Side-chain replacements in a nanobody against S-adenosylmethionine decarboxylase proenzyme

The target was S-adenosylmethionine decarboxylase proenzyme from Actinomycetes: MSALAPIGEFHGRHVVAQLAGVEGALLDDVVYLEQALHMAAVEAGAKVRQVVSERFEPHGVTVVAILSESHATLHTYPEIGACYVDIFTCGDSADPENAVRVLLTALRPQTHESTTIERGMPSSADDQPQGAAR

The starting nanobody, numbered sequentially like the target, was: DVQLQESGGGSVQAGGSLTLSCTASGLDISRYSIGWYRQAPGKERELIATILGGGTTLYKDSVQGRFIITRDNTGDNTKSTVTLQMNRLKPEDTAVYYCNTYNPSTQEETWGQGTRVTVSS

Folding the sequences together gives this model.
Amino acid sequence: MSALAPIGEFHGRHVVAQLAGVEGALLDDVVYLEQALHMAAVEAGAKVRQVVSERFEPHGVTVVAILSESHATLHTYPEIGACYVDIFTCGDSADPENAVRVLLTALRPQTHESTTIERGMPSSADDQPQGAAR
Amino acid sequence: DVQLQESGGGSVQAGGSLTLSCTASGLDISRYSIGWYRQAPGKERELIATILGGGTTLYKDSVQGRFIITRDNTGDNTKSTVTLQMNRLKPEDTAVYYCNTYNPSTQEETWGQGTRVTVSS
Repeated sequence: MSALAPIGEFHGRHVVAQLAGVEGALLDDVVYLEQALHMAAVEAGAKVRQVVSERFEPHGVTVVAILSESHATLHTYPEIGACYVDIFTCGDSADPENAVRVLLTALRPQTHESTTIERGMPSSADDQPQGAAR
Repeated sequence: DVQLQESGGGSVQAGGSLTLSCTASGLDISRYSIGWYRQAPGKERELIATILGGGTTLYKDSVQGRFIITRDNTGDNTKSTVTLQMNRLKPEDTAVYYCNTYNPSTQEETWGQGTRVTVSS
């Protein structure tokens, strides 16, 4: 029997997103944001190790979820209805776009933009010193 | 000391309905998310429905439109109840159903004991 795990490959998907037109009261609600980010990470298929948060004056919250070998974060700016999101997951089974989907449902922004970045070192057999920086 | 208890499981014919309840003590869950998970025989436990503290609900595609999660926040906050109304049940909905909550202050997940649902064709 072979155990086909993603051992030896270090790669991940990193979604950065910005949400606009979010109700300010949601963006100042620390407990809600902690719960929303926790559930977002679960829906991404990640294991949550710890959730920490900080409230700022006069407004705004940062929440960070430490995941097995990765992280998820959100930062809120209630004064302008904005939330900036950063979801990094490692491995083949995790999908950070599912985390964003949860946050869109939880925060109900009027608009959003997101970008997914693939991360991982090339294998030695595929080393490309002039890297296709594209 | 947080405790969750599920009830309402049982056997039903395909196409039927059941209502599950999750009752909490030791925590005011009116502000916390409650998730319903299920574990079918031989499968991993899967999250199927969530209600967040503000009332927002989330559903897995396989149950969307058939299951309805609601929260009763009237009365004693230490005895809040979340229900899962399950309609148009299919044999593939057969599973043990668990409710769950996560407390960020303690970093703890709390699980109920589970309630069995069997859907026969």

All structures and binding changes were computed, not measured in the laboratory.

The binder with p.Ser33Ile, p.Leu58Tyr and p.Tyr102Lys was predicted to underperform the baseline, here the starting design, by a wide margin. Binder Ser33 (CDR1) and the backbone of Tyr102 (CDR3) had hydrogen-bonded to target Gln35, while Leu58 (CDR2) had rested on target Val102 and Thr105. The variant could not be placed reliably, and no single replacement could be blamed.

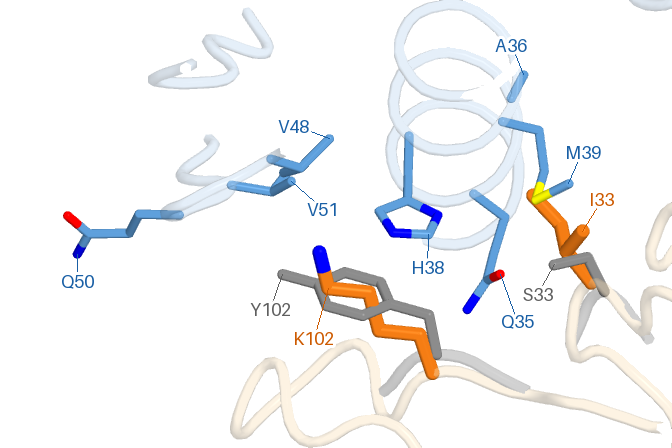
Replacements p.Tyr102Lys and p.Ser33Ile, overlaid on the earlier pose near target Gln35, His38 and Val51, with old side chains gray, new ones orange and target residues blue. These views use one predicted model apiece and draw its polar contacts as dashes; only those that persist from model to model count as bonds in the text.

For p.Arg31Asn, p.Leu58Ile and p.Tyr102Asp together, predicted affinity was severely compromised. Neutral asparagine could not reproduce the salt bridge from binder Arg31 (CDR1) to target Asp29, and aspartate lacked the ring that had lain against target His38 and Val51. Either loss may have mattered, but no dependable pose emerged.

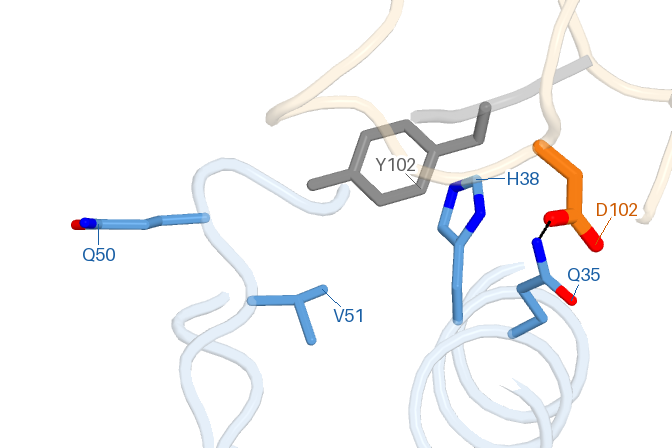
Replacement p.Tyr102Asp near target Gln35, His38, Gln50 and Val51.

With p.Tyr102His in place, the modelled target was engaged less well than by the baseline. Histidine still met target His38 but lost the Val51 contact and the backbone hydrogen bond to Gln35. The smaller, more polar ring probably covered this patch less well, and gains at binder Leu47 and Gly53 did not compensate.

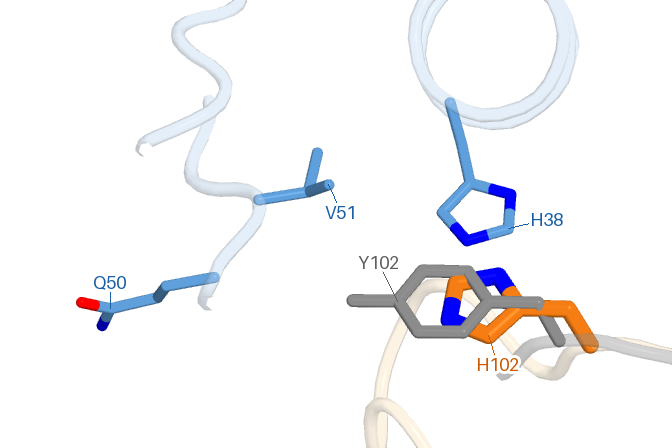
Replacement p.Tyr102His near target His38, Gln50 and Val51.

The next variant carried p.Gly54Leu, and its predicted affinity worsened. Binder Gly54 (CDR2) had grazed target Tyr32, whereas leucine only brushed Glu43 in a shifted pose, and binder Tyr32 lost its packing against target Gln35. The branched side chain apparently found no useful partner.

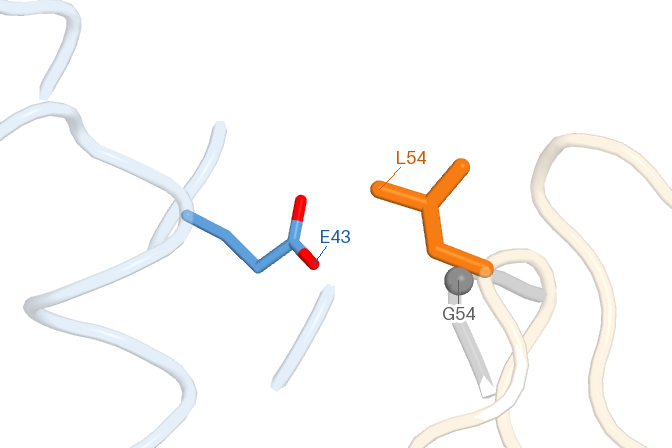
Replacement p.Gly54Leu near target Glu43, with the old binder overlaid on the new pose.

The binder bearing p.Ile34Val performed like the baseline in the prediction. Neither residue at this CDR1 position touched the target consistently, which probably explained the tolerance, although binder Leu52 lost contact with target Ala106. The starting design remained the baseline.

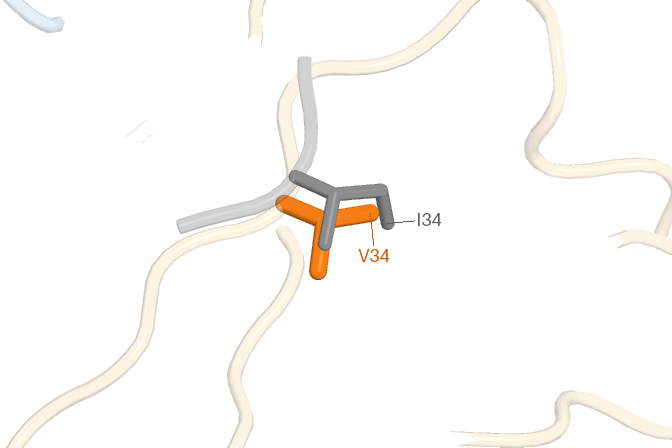
Replacement p.Ile34Val, with no target residue close enough to be drawn.

With p.Pro104Tyr, computed binding came out stronger than for the baseline. In CDR3, proline had touched target Glu34 and Gln35. Tyrosine kept both, reached His38 and Val51, and hydrogen-bonded to His38. A large ring with a polar tip seemed to suit this mixed surface, despite some packing lost elsewhere. This variant became the baseline.

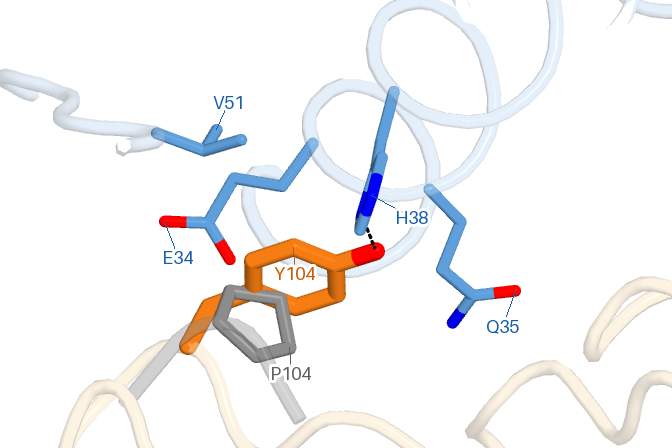
Replacement p.Pro104Tyr near target Glu34, Gln35, His38 and Val51.

The binder with p.Tyr32Thr, p.Leu52Ile and p.Tyr102Asn was predicted to fall far short of the baseline. Binder Tyr32 had only skimmed target Gln35, but Leu52 (CDR2) had packed against target Tyr32, and Tyr102 against target His38. Altered branching or the loss of a ring could have disturbed these contacts, but without a reliable pose the cause remained open.

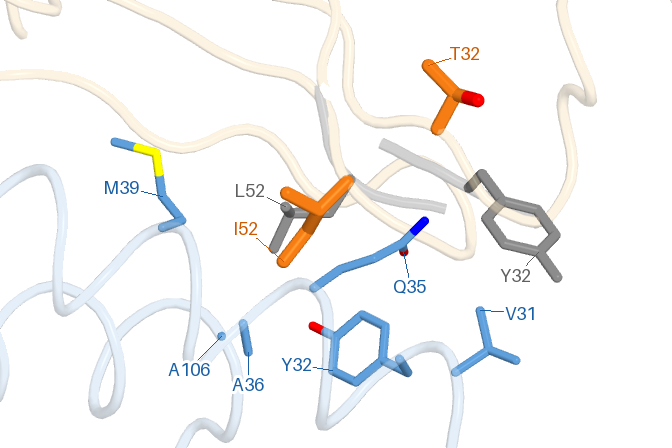
Replacements p.Leu52Ile and p.Tyr32Thr near target Tyr32, Gln35, Met39 and Ala106.

For p.Leu58Phe, predicted affinity was improved. Phenylalanine preserved leucine's contacts with target Val102 and Thr105 and added Met39, which binder framework residue Leu47 also regained. The broader nonpolar face plausibly spanned these helical residues more fully. The replacement joined Tyr104 in the baseline.

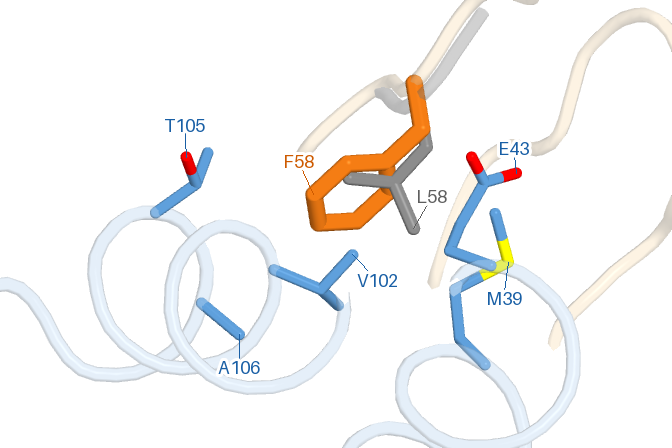
Replacement p.Leu58Phe near target Met39, Val102 and Thr105.

With p.Leu52Thr in place, the modelled target was engaged far less well than by the baseline. No trustworthy pose was found. Shorter and more polar than leucine, threonine was presumably a poor partner for the ring of target Tyr32.

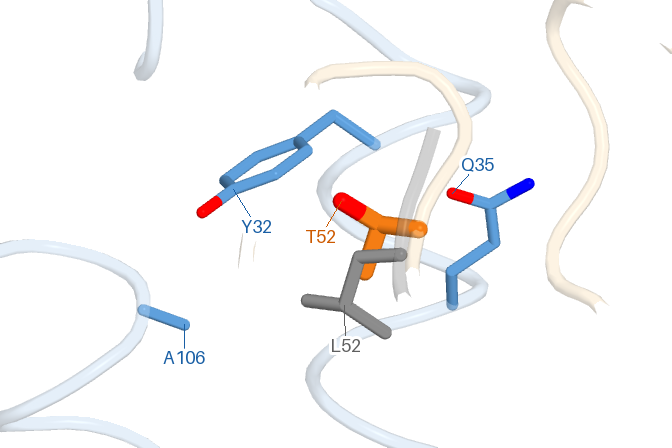
Replacement p.Leu52Thr near target Tyr32, Gln35 and Ala106.

Another variant combined p.Tyr32Asn, p.Tyr104Pro and p.Gln107Asn, and its predicted affinity dropped sharply. Binder Asn32 hydrogen-bonded to target Gln35, and Asn107 (CDR3) retained glutamine's packing on target Gln50 and hydrogen bond to the Val51 backbone. Proline, however, gave up target His38 and Val51, and the Arg31 salt bridge to target Asp29 disappeared. The reversion at 104 probably contributed, given the earlier gain from tyrosine alone.

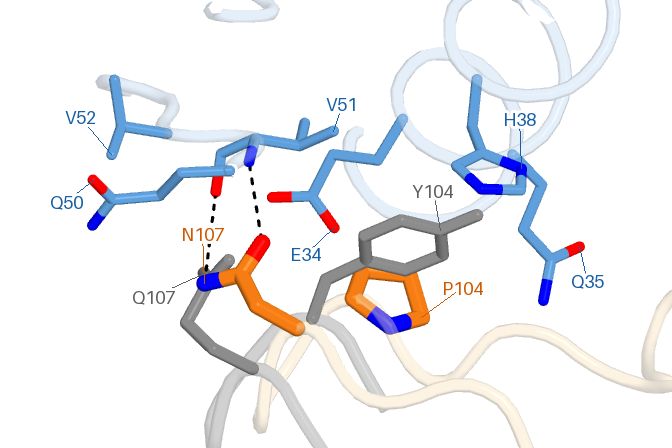
Replacements p.Tyr104Pro and p.Gln107Asn near target Glu34, Gln35, His38, Gln50 and Val51.

The binder bearing p.Leu52Arg greatly underperformed the baseline in the prediction. Its position on the target was uncertain. A long, charged side chain was likely hard to accommodate where leucine had met target Tyr32.

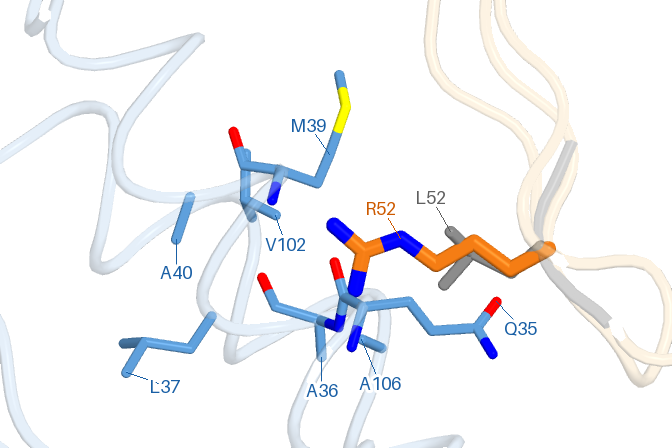
Replacement p.Leu52Arg, overlaid on the earlier pose near target Gln35, Ala36, Met39 and Ala106.

With p.Phe58Asn, computed binding came out much weaker than for the baseline. Asparagine formed a hydrogen bond to target Glu43 but abandoned Met39, Val102 and Thr105. One polar link apparently could not replace the burial of this largely nonpolar patch.

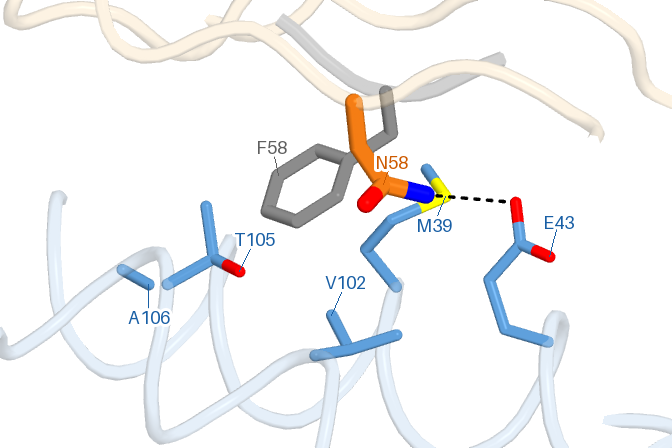
Replacement p.Phe58Asn near target Met39, Glu43, Val102 and Thr105.

The binder with p.Leu52Met was predicted to underperform the baseline. Methionine kept target Tyr32 and added Gln35, Ala36 and Ala106, while binder Ser33 gained a hydrogen bond to Gln35. These contacts did not explain the decline, though immobilizing a more flexible side chain may have carried a cost.

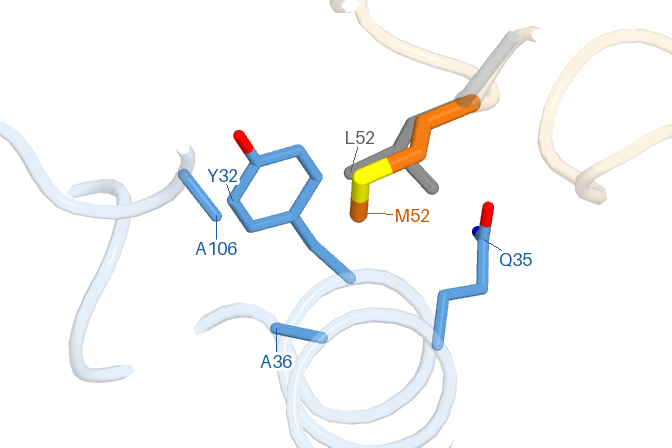
Replacement p.Leu52Met near target Tyr32, Gln35, Ala36 and Ala106.

For p.Phe58Tyr, predicted affinity was severely compromised. Tyrosine retained the packing on target Met39, Val102 and Thr105 and added hydrogen bonds to the backbone of Val102 and Ala106, so the contacts alone gave no explanation. Possibly those bonds did not repay the cost of stripping water from the hydroxyl.

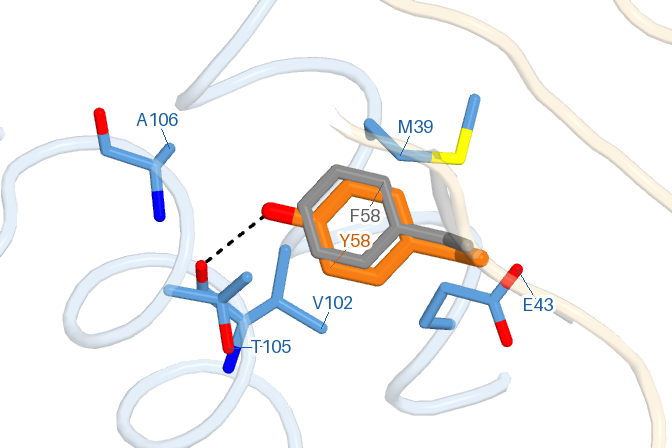
Replacement p.Phe58Tyr near target Met39, Val102, Thr105 and Ala106.

With p.Gln107Tyr in place, the modelled target was engaged less well than by the baseline. The ring still lay against target Gln50, but the hydrogen bond to the Val51 backbone was gone. An amide, as in glutamine or asparagine, seemed better shaped to pair with this strand.

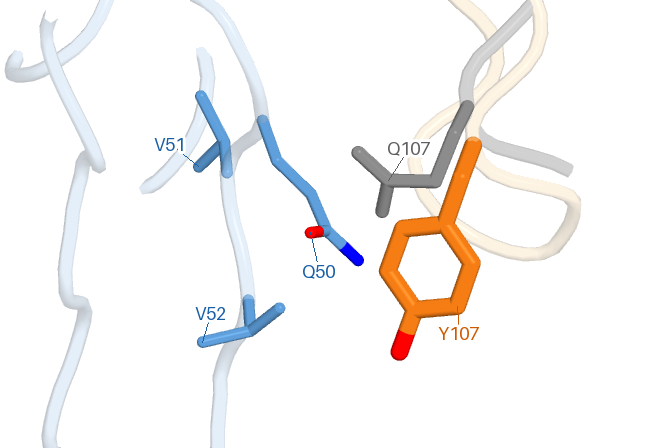
Replacement p.Gln107Tyr near target Gln50, Val51 and Val52.

A variant brought together p.Tyr32Asn, p.Ile34Val and p.Gly54Tyr, and its predicted affinity improved. Binder Asn32 only grazed target Gln35, Val34 made no lasting contact, and Ser33 lost its backbone hydrogen bond to Gln35. Tyr54, by contrast, packed against target Leu26, Asp29 and Tyr32 and hydrogen-bonded to Asp29, which the leucine tried earlier had not done. It was a plausible source of the gain but was never tested alone. All three replacements entered the baseline.

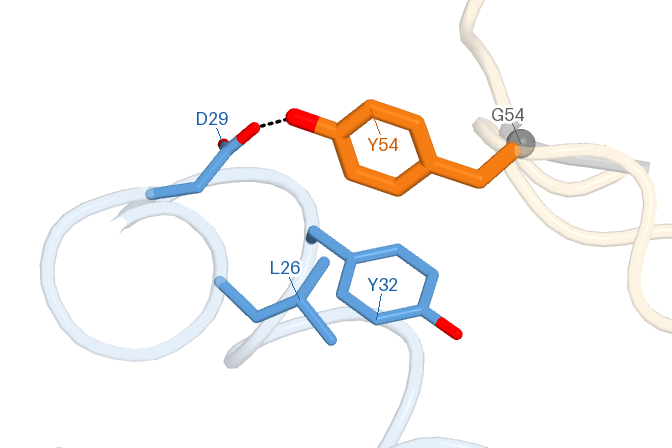
Replacement p.Gly54Tyr near target Leu26, Asp29 and Tyr32.

The binder bearing p.Tyr54Gly, p.Phe58Leu and p.Tyr104Pro greatly underperformed the baseline in the prediction. With three rings removed, the pose moved. Binder Gly54 had no stable partner, Leu58 relocated to target Tyr32, Gln35, Ala36 and Ala106, and Pro104 lay against target Leu104. The rings had probably helped to fix the orientation, although their shares could not be separated.

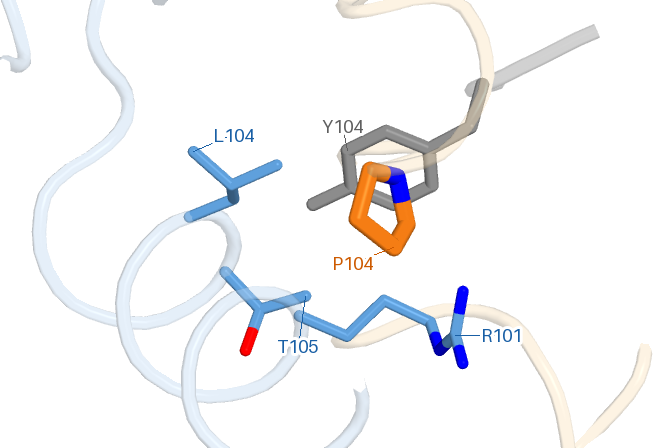
Replacement p.Tyr104Pro near target Arg101, Leu104 and Thr105, with the old binder overlaid on the new pose.

With p.Phe58Val, computed binding came out about equal to that of the baseline. Valine kept target Val102 and touched Glu43 but released Met39 and Thr105. Binder Thr56 gained a hydrogen bond to target Tyr32 and contact with Ala106, perhaps offsetting the loss. A ring was thus not essential in this background, but the baseline retained Phe58.

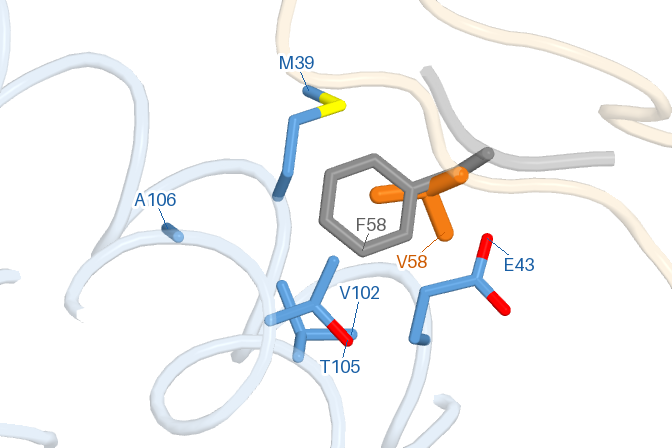
Replacement p.Phe58Val near target Met39, Glu43, Val102 and Thr105.

The best design overall carried p.Tyr32Asn, p.Ile34Val, p.Gly54Tyr, p.Leu58Phe and p.Pro104Tyr. It had a confidently modelled interface and was predicted to bind far better than the starting nanobody.

Its sequence was: DVQLQESGGGSVQAGGSLTLSCTASGLDISRNSVGWYRQAPGKERELIATILGYGTTFYKDSVQGRFIITRDNTGDNTKSTVTLQMNRLKPEDTAVYYCNTYNYSTQEETWGQGTRVTVSS

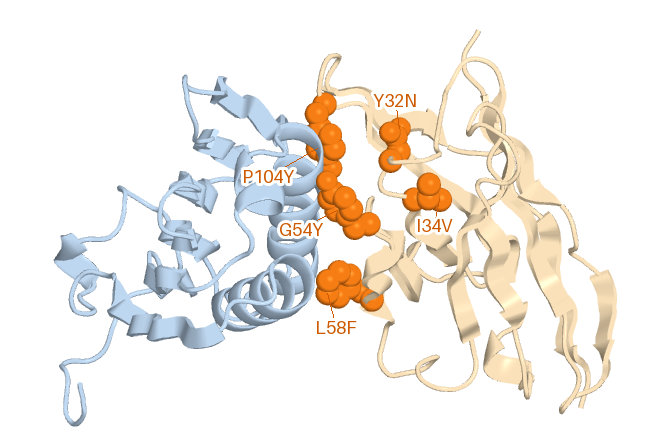
The final complex, with the target pale blue, the binder pale orange and side chains that differed from the start as orange spheres.

The predictions favored a binder that covered the target's helices through CDR2 and CDR3, with polar anchors around them. Position 52 was best served by leucine against target Tyr32, and position 58 by a nonpolar side chain, phenylalanine or, in the final background, valine, near target Val102. Tyrosines were preferred at 102 and 104 around target His38, and glutamine over tyrosine at 107 beside the Val51 backbone. Target Asp29 was held by binder Arg31 and Tyr54, though neither was tested in isolation.

The predictions disfavored threonine, arginine or methionine at 52, leucine at 54, asparagine or tyrosine at 58, histidine at 102 and a return to proline at 104. Extra contacts and hydrogen bonds were no guarantee of stronger predicted binding, and appeared to help only when the side chain's shape and polarity suited the surface beneath it.